Q: What are the two sequences?

A: The target is L-asparaginase from Enterobacterales: MSAGNPNSITPPPSRSINAYFDVSKLTSLPKVEILYSYQAQDTAILDAALKSGAKGIVIAGNGNGNVSTNMEAAIGKLHQQGIPVVMSTRTGAGYVSTKSFAIGAGFLNPQKSRVLLQLALASGADLPQIASYFDHQR

The starting design is a 65-residue minibinder: MSARFKKLKKQLKEDIKDLKKIAKKSAKKFEKLLKKVDKAKSLKELRKLGEEFFEVIIEWVFQPD

Structure prediction before any mutation:
């Protein structure tokens, strides 16, 4: 089958950072909180982060980015509401795939995930666009 | 010098300092950029330095560990 399957994933435009990430009105990077797995045992920590002004959340889980069932449900609610939650791992050695309830950080550690999410939010990205930026690393 | 210029300069410096703390070997690139921001005297210069900052961020984020 030569039905050109041109890469269905188009790399971000590389002509300039302004074309990919709109920085024309940059004032500061939006706040993004990193929550470690031991902090993420109580779902109230999600609400506290948002009330403190966070525009997105990175979960630094263990291993494959797993969290409790209650935390998954709470994260899924935020995801359905369009609030970005990115699952990463503290070890920095694992791949975290996108899940039904949250964006996966891929190979990015929590700090790099936080900064990429900050850049995406500063550029006005919605959840599908944010997910594609994290998926781009493949 | 306008209030907008002073605010943007301060915010850009704070963002660069934050990333410098976590950038390890790439911290030198952020430090050089911070020095350029200190010397900036116009909004045009700050916009250019903001673009450079985001380019350095993307390079750092997608470097292999």
């Amino acid at each position: 089958m030569s039905a050109g399957n041109p890469n269905s994933i188009t790399p971000p435009p590389s002509r300039s950072i302004n074309a990919y990430f709109d920085v024309s009105k940059l004032t500061s990077l939006p706040k993004v909180e990193i929550l470690y797995s031991y902090q993420a045992q109580d779902t109230a920590i999600l609400d506290a982060a948002l009330k403190s002004g966070a525009k997105g959340i990175v979960i630094a889980g263990n291993g494959n980015g797993n969290v409790s069932t209650n935390m998954e449900a709470a994260i899924g609610k935020l995801h359905q509401q369009g609030i970005p939650v990115v699952m990463s791992t503290r070890t920095g050695a694992g791949y975290v795939s996108t899940k039904s309830f949250a964006i996966g950080a891929g190979f990015l550690n929590p700090q790099k995930s936080r900064v990429l999410l900050q850049l995406a939010l500063a550029s006005g990205a919605d959840l599908p666009q944010i997910a594609s930026y994290f998926d781009h690393q493949r | 010098m306008s209030a907008r210029f002073k605010k943007l300069k301060k915010q850009l410096k704070e963002d660069i300092k934050d990333l410098k703390k976590i950038a390890k070997k790439s911290a030198k690139k952020f430090e050089k950029l911070l020095k350029k921001v200190d010397k900036a005297k116009s909004l045009k210069e700050l916009r250019k330095l903001g673009e450079e900052f985001f380019e350095v961020i993307i390079e750092w984020v997608f470097q292999p560990d």

Q: What is the site like?

A: It is mostly helical, with nonpolar target residues such as I17, L108, V115 and L119 alongside charged K112 and R114. The binder meets it with helices 1 and 3 and its tail. All structures and outcomes here are computed, not measured, and each effect reflects how a prediction rates the interface.

Q: Would the binder with D18S + I58H bind better or worse than the start?

A: Far worse, by prediction. Binder D18 forms a salt bridge with target R114, and I58 rests against target I17, F21 and L119. Serine drops the charge and histidine brings polarity to a greasy patch. Either could matter, and the variant has no reliable pose.

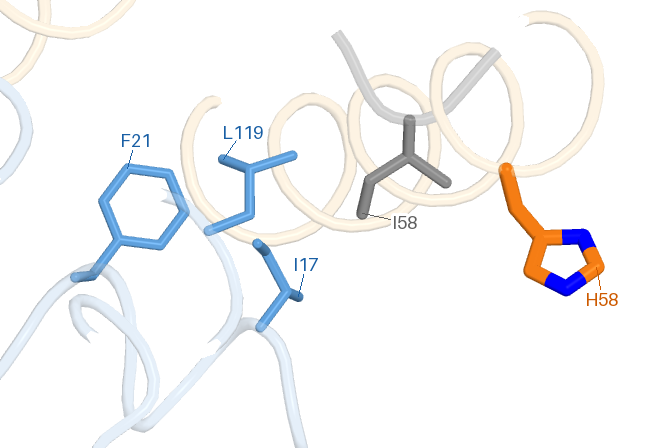
I58H near target I17, F21 and L119, with the old side chain gray, the new one orange and target residues blue. Dashes in these pictures mark polar contacts in a single prediction; the description keeps to bonds found in a majority of the models.

Q: Does L8I + F62M make a better or a worse binder?

A: A worse one, as modelled. Binder L8 only grazes target L26, while F62 lies against target Q137. Losing the flat ring may cost packing, but the new placement is too uncertain to tell.

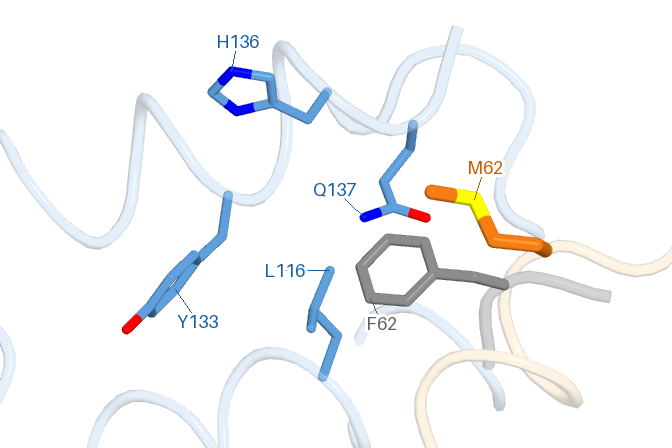
F62M with target L116, Y133, H136 and Q137.

Q: What's the verdict on R47I + W60Q?

A: Very unfavourable, with much weaker predicted binding and no dependable pose. Binder R47 hydrogen-bonds to the target S24 backbone, which an isoleucine side chain cannot do. W60 covers target K112 and V115, its backbone hydrogen-bonding to K112, and glutamine offers far less nonpolar surface.

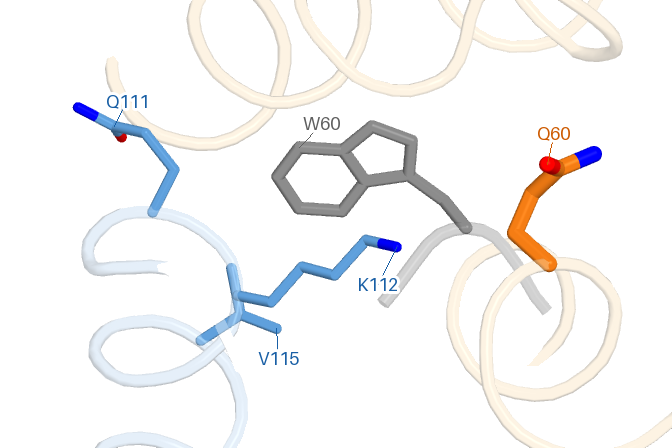
W60Q with target Q111, K112 and V115.

Q: Would R47K + V61H bind better or worse?

A: Far worse, the prediction says, and it settles on no clear pose. Lysine keeps the charge of binder R47 but may not reproduce its bond to target S24. Binder V61 touches target L108, a nonpolar neighbour that probably suits histidine poorly.

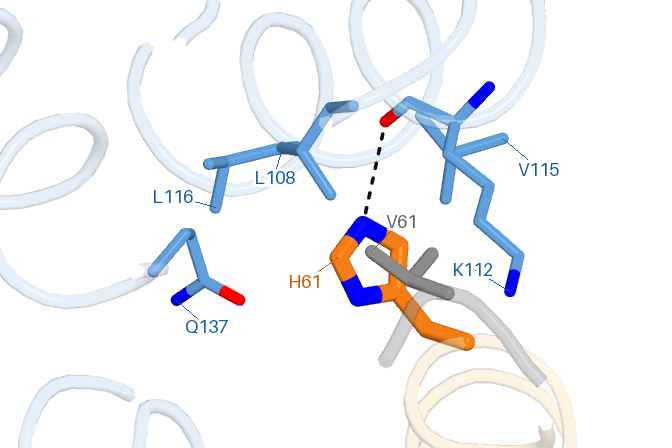
V61H with target L108, K112, V115, L116 and Q137.

Q: Is the binder better or worse with E51S + W60I?

A: It is predicted to be much worse, with uncertain placement. Serine shortens binder E51, which leans on target V23. Isoleucine keeps position 60 nonpolar, so the broad tryptophan ring may matter, though both W60 variants carry a second substitution.

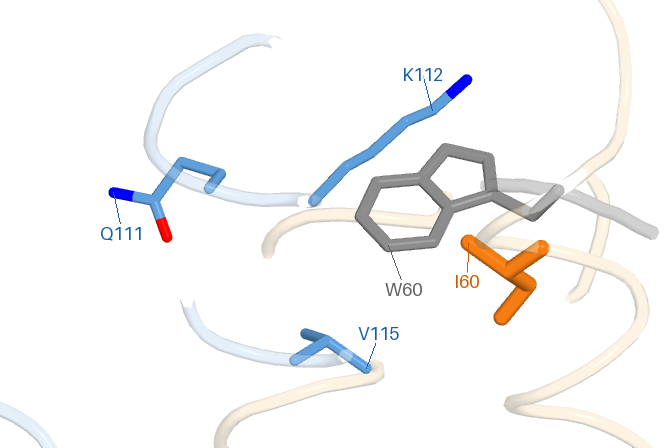
W60I with target Q111, K112 and V115.

Q: What's the verdict on E55I + I58Y?

A: Neutral: predicted binding is about unchanged. Binder I55 only brushes target I17, where E55 packed. Y58 keeps I17 but gives up target F21 and L119, while binder F62 gains target L108. These changes may offset each other, and the start remains the working design.

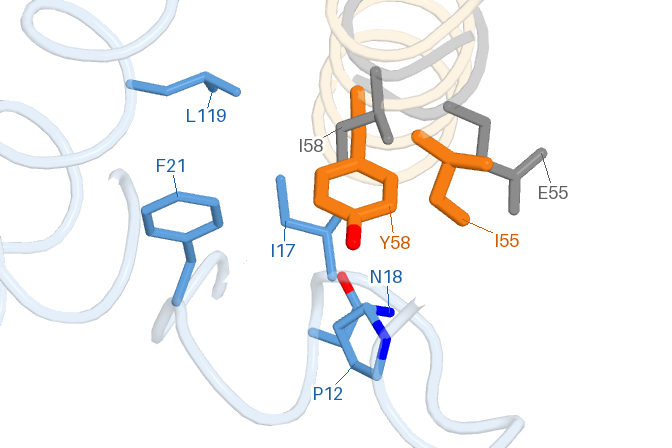
I58Y and E55I with target P12, I17, N18, F21 and L119.

Q: Would I58D + F62M bind better or worse than the working design?

A: Worse, as computed, with no trustworthy pose. Aspartate puts a charge where binder I58 meets nonpolar target I17, F21 and L119, which is probably costly. Methionine again removes the ring beside target Q137.

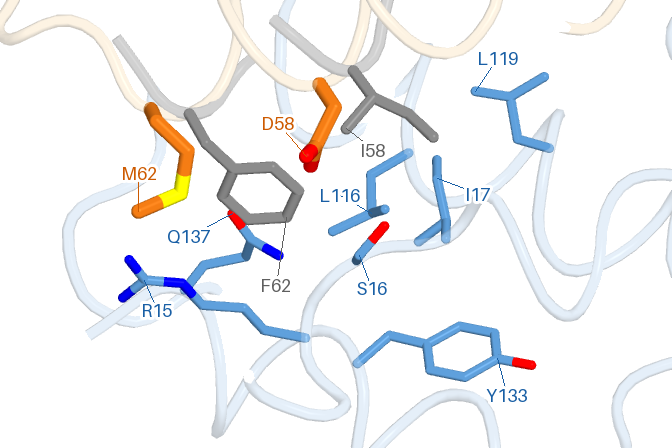
I58D and F62M with target R15, S16, I17, L116, L119, Y133 and Q137.

Q: Does R47Q + F62K give a better or a worse binder?

A: A far worse one, by prediction. Glutamine has less reach than arginine toward the target S24 backbone, and lysine replaces the ring on target Q137 with a flexible, charged chain. Without a credible pose, both explanations are tentative.

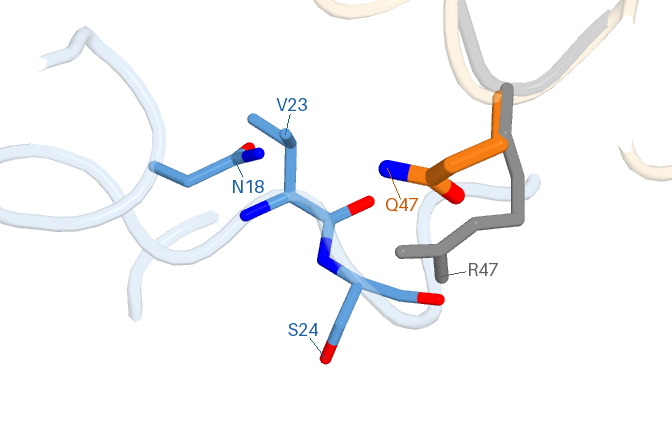
R47Q, laid onto the earlier design's pose, with target N18, V23 and S24.

Q: And the verdict on E51G + V61H?

A: Unfavourable, with weaker binding expected. Glycine removes the side chain touching target V23 and may loosen helix 3, while histidine again replaces the valine beside target L108. The pose is unresolved.

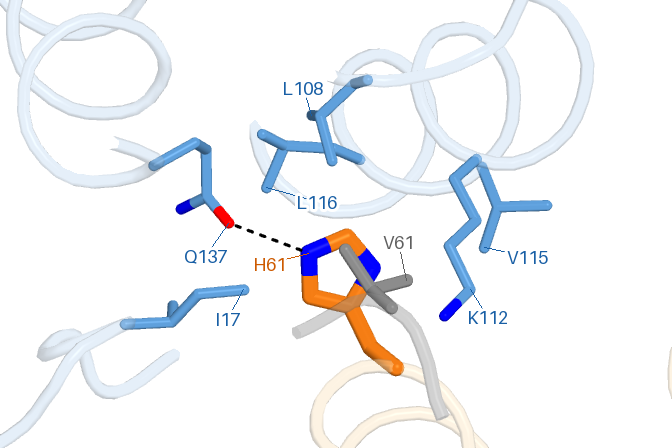
V61H with target I17, L108, K112, V115, L116 and Q137.

Q: Would Q11R + D15L bind better or worse?

A: Far better, according to the prediction. Binder Q11 lay against target S28, whereas R11 hydrogen-bonds to the target L26 backbone and packs on T27. Binder D15 touched target L29 and bonded to its backbone; L15 trades that bond for packing on both L26 and L29. Leucine against leucines is a plausible gain, though neither substitution is tested alone.

The pose also shifts. Binder F53 gains target L26 and I58 gains target S14, while binder L19 leaves target V115 and F54 leaves target V23. This becomes the working design.

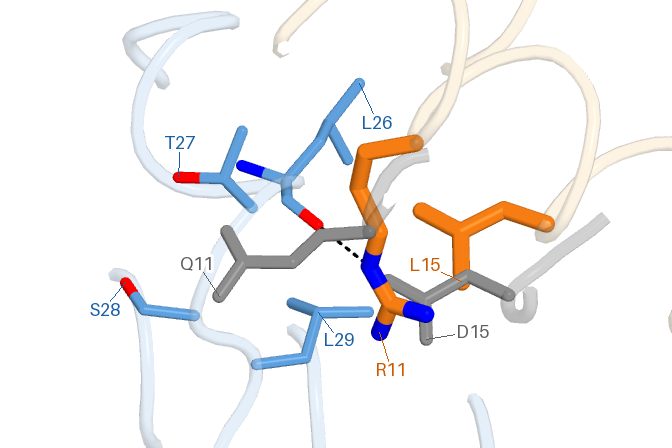
D15L and Q11R with target L26, T27, S28 and L29.

Q: Does adding L33I + V61I make it a better or a worse binder?

A: A better one, as modelled. Binder position 33, in helix 2, has no lasting target contact either way. V61 by now touches target L108 and L116, and the slightly larger isoleucine adds V115, perhaps filling the nonpolar patch more fully. Binder L12 also gains target V23. The credit belongs to the pair, and both carry forward.

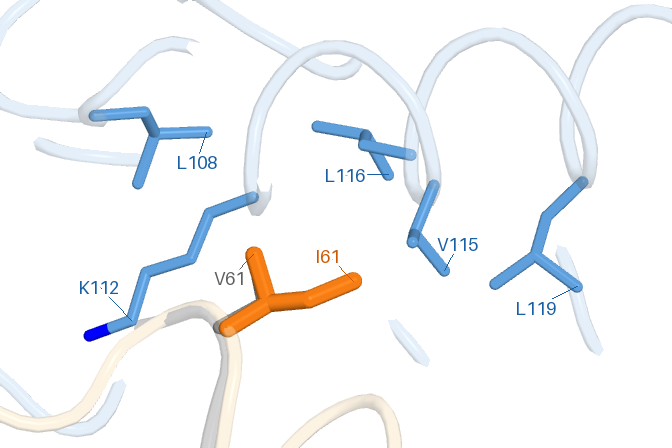
V61I with target L108, K112, V115, L116 and L119.

Q: What's the verdict on R11M + L46Q?

A: Strongly unfavourable for predicted binding. Binder R11 sits on target T27, but M11 meets L26, S28 and L29 instead, and Q46 loses a faint touch on target V23. The pose shifts, giving binder K7 a contact with target T27 and D18 a salt bridge with target R114. However, binder L12, L15 and F54 lose target V23, L26 and N18 respectively, which may outweigh those gains.

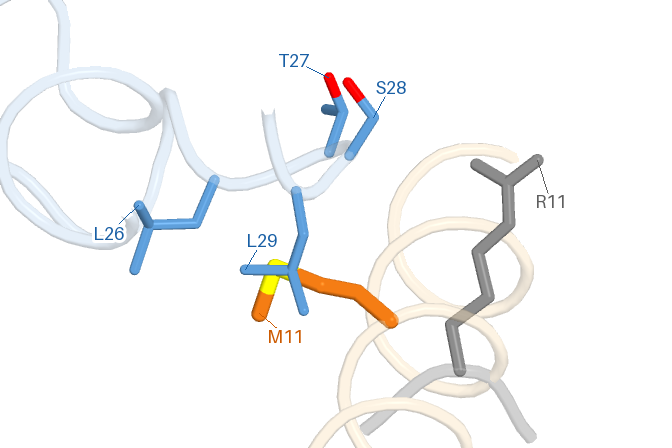
R11M with target L26, T27, S28 and L29.

Q: Would I22V + I58L bind better or worse than the working design?

A: Far worse, as computed. Binder V22 keeps the contact with target Q111, but L58 leaves target S14 and barely reaches L119. Binder F54 loses target N18, while L19 regains target V115. Side-chain shape may matter, but these modest changes don't fully explain so large a drop.

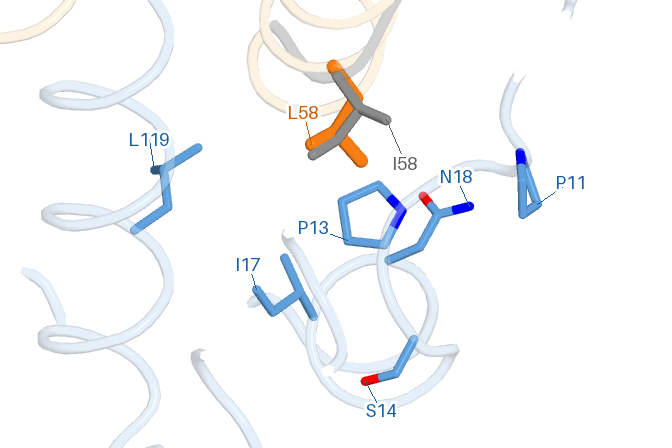
I58L with target P11, P13, S14, I17, N18 and L119.

Q: Is it a better or a worse binder with I61E + P64T?

A: Much worse in the prediction, and without a convincing pose. Glutamate brings a charge to where binder I61 nestles among target L108, V115 and L116, a likely penalty. Binder P64 has no consistent contact, but replacing it could alter the tail.

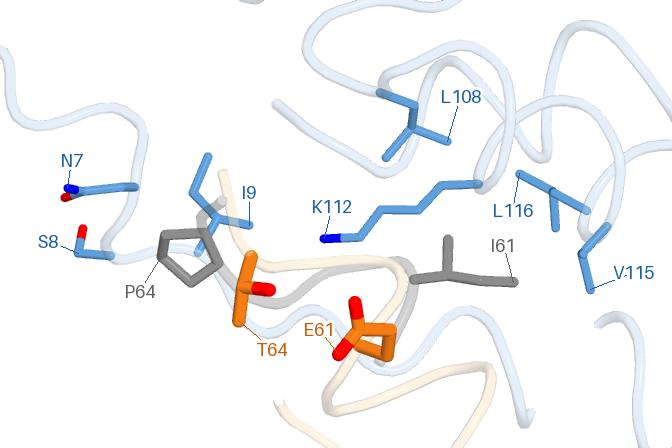
I61E and P64T, laid onto the earlier design's pose, with target N7, S8, I9, L108, K112, V115 and L116.

Q: What's the verdict on L46E + F54K?

A: Unfavourable, with weaker modelled binding. Binder F54 packs against target I17, N18, F21 and L119. K54 stays on N18 and F21, hydrogen-bonding to both backbones and the N18 side chain, but loses I17 and L119. E46 no longer skims target V23. Binder R11 gains a bond to the target T27 backbone and I58 reaches target N18, yet the additions apparently fail to repay the lost nonpolar packing.

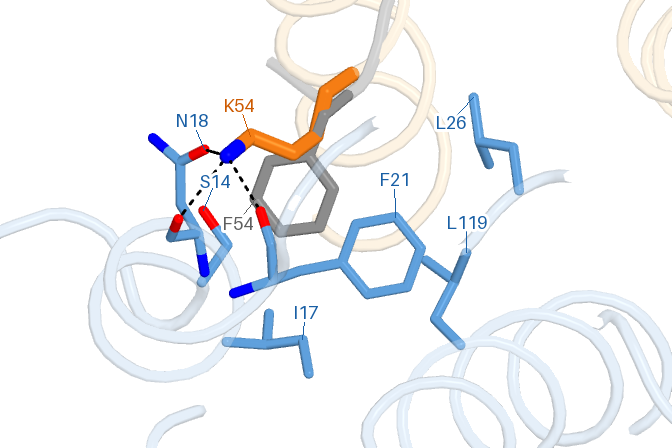
F54K with target S14, I17, N18, F21, L26 and L119.

Q: Would F62K + D65H bind better or worse?

A: Far worse, by prediction. Binder F62 now spans target P13, L108, L116 and Q137, whereas K62 only grazes N18 and Q137. Binder D65 hydrogen-bonds to target N109 and forms a salt bridge with K112. H65 gives up both, instead bonding to the target G92 and F107 backbones and resting on G92 and N109. Binder L12, I58 and I61 also lose target V23, S14 and V115 respectively, so the damage appears to spread.

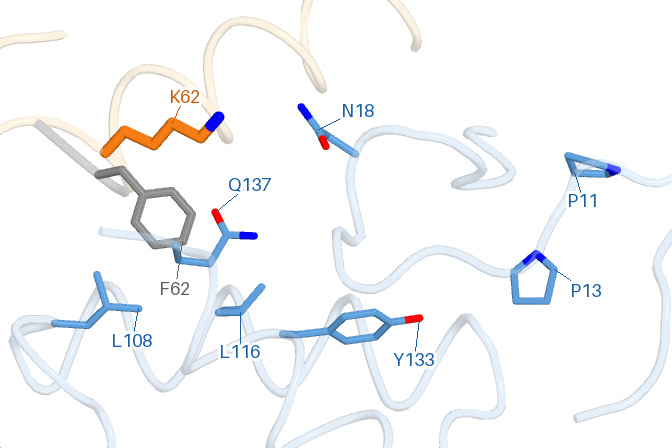
F62K with target P11, P13, N18, L108, L116, Y133 and Q137.

Q: Which design comes out best?

A: The one carrying Q11R + D15L + L33I + V61I. It has a confidently modelled interface and is predicted to bind far better than the start: MSARFKKLKKRLKELIKDLKKIAKKSAKKFEKILKKVDKAKSLKELRKLGEEFFEVIIEWIFQPD

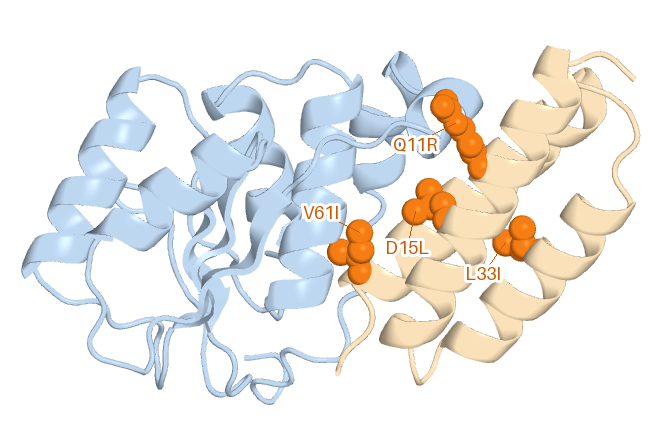
The final complex, with the target pale blue, the binder pale orange and side chains differing from the start as orange spheres.

Q: So what does this target want from a binder?

A: The predictions favor two nonpolar faces with polar contacts at their edges. On binder helix 1, they favor leucine at 15 against target L26 and L29 and arginine at 11 over target T27, with L8 and L12 covering target V23.

On helix 3, they favor aromatic residues at 54, 60 and 62: F54 on target I17, F21 and L119, W60 on K112 and V115, and F62 on P13, L108 and L116. Isoleucine suits binder position 61, among target L108, V115 and L116. It also suits 58, where tyrosine is tolerated in one pairing but the leucine design fares badly. Acidic binder D65 complements target K112.

The predictions argue against charged or small polar side chains at these packing positions, and against trading nonpolar contact for extra hydrogen bonds. Every design replacing binder R47 also falls back. Because all substitutions come in pairs, each single-position preference remains an inference.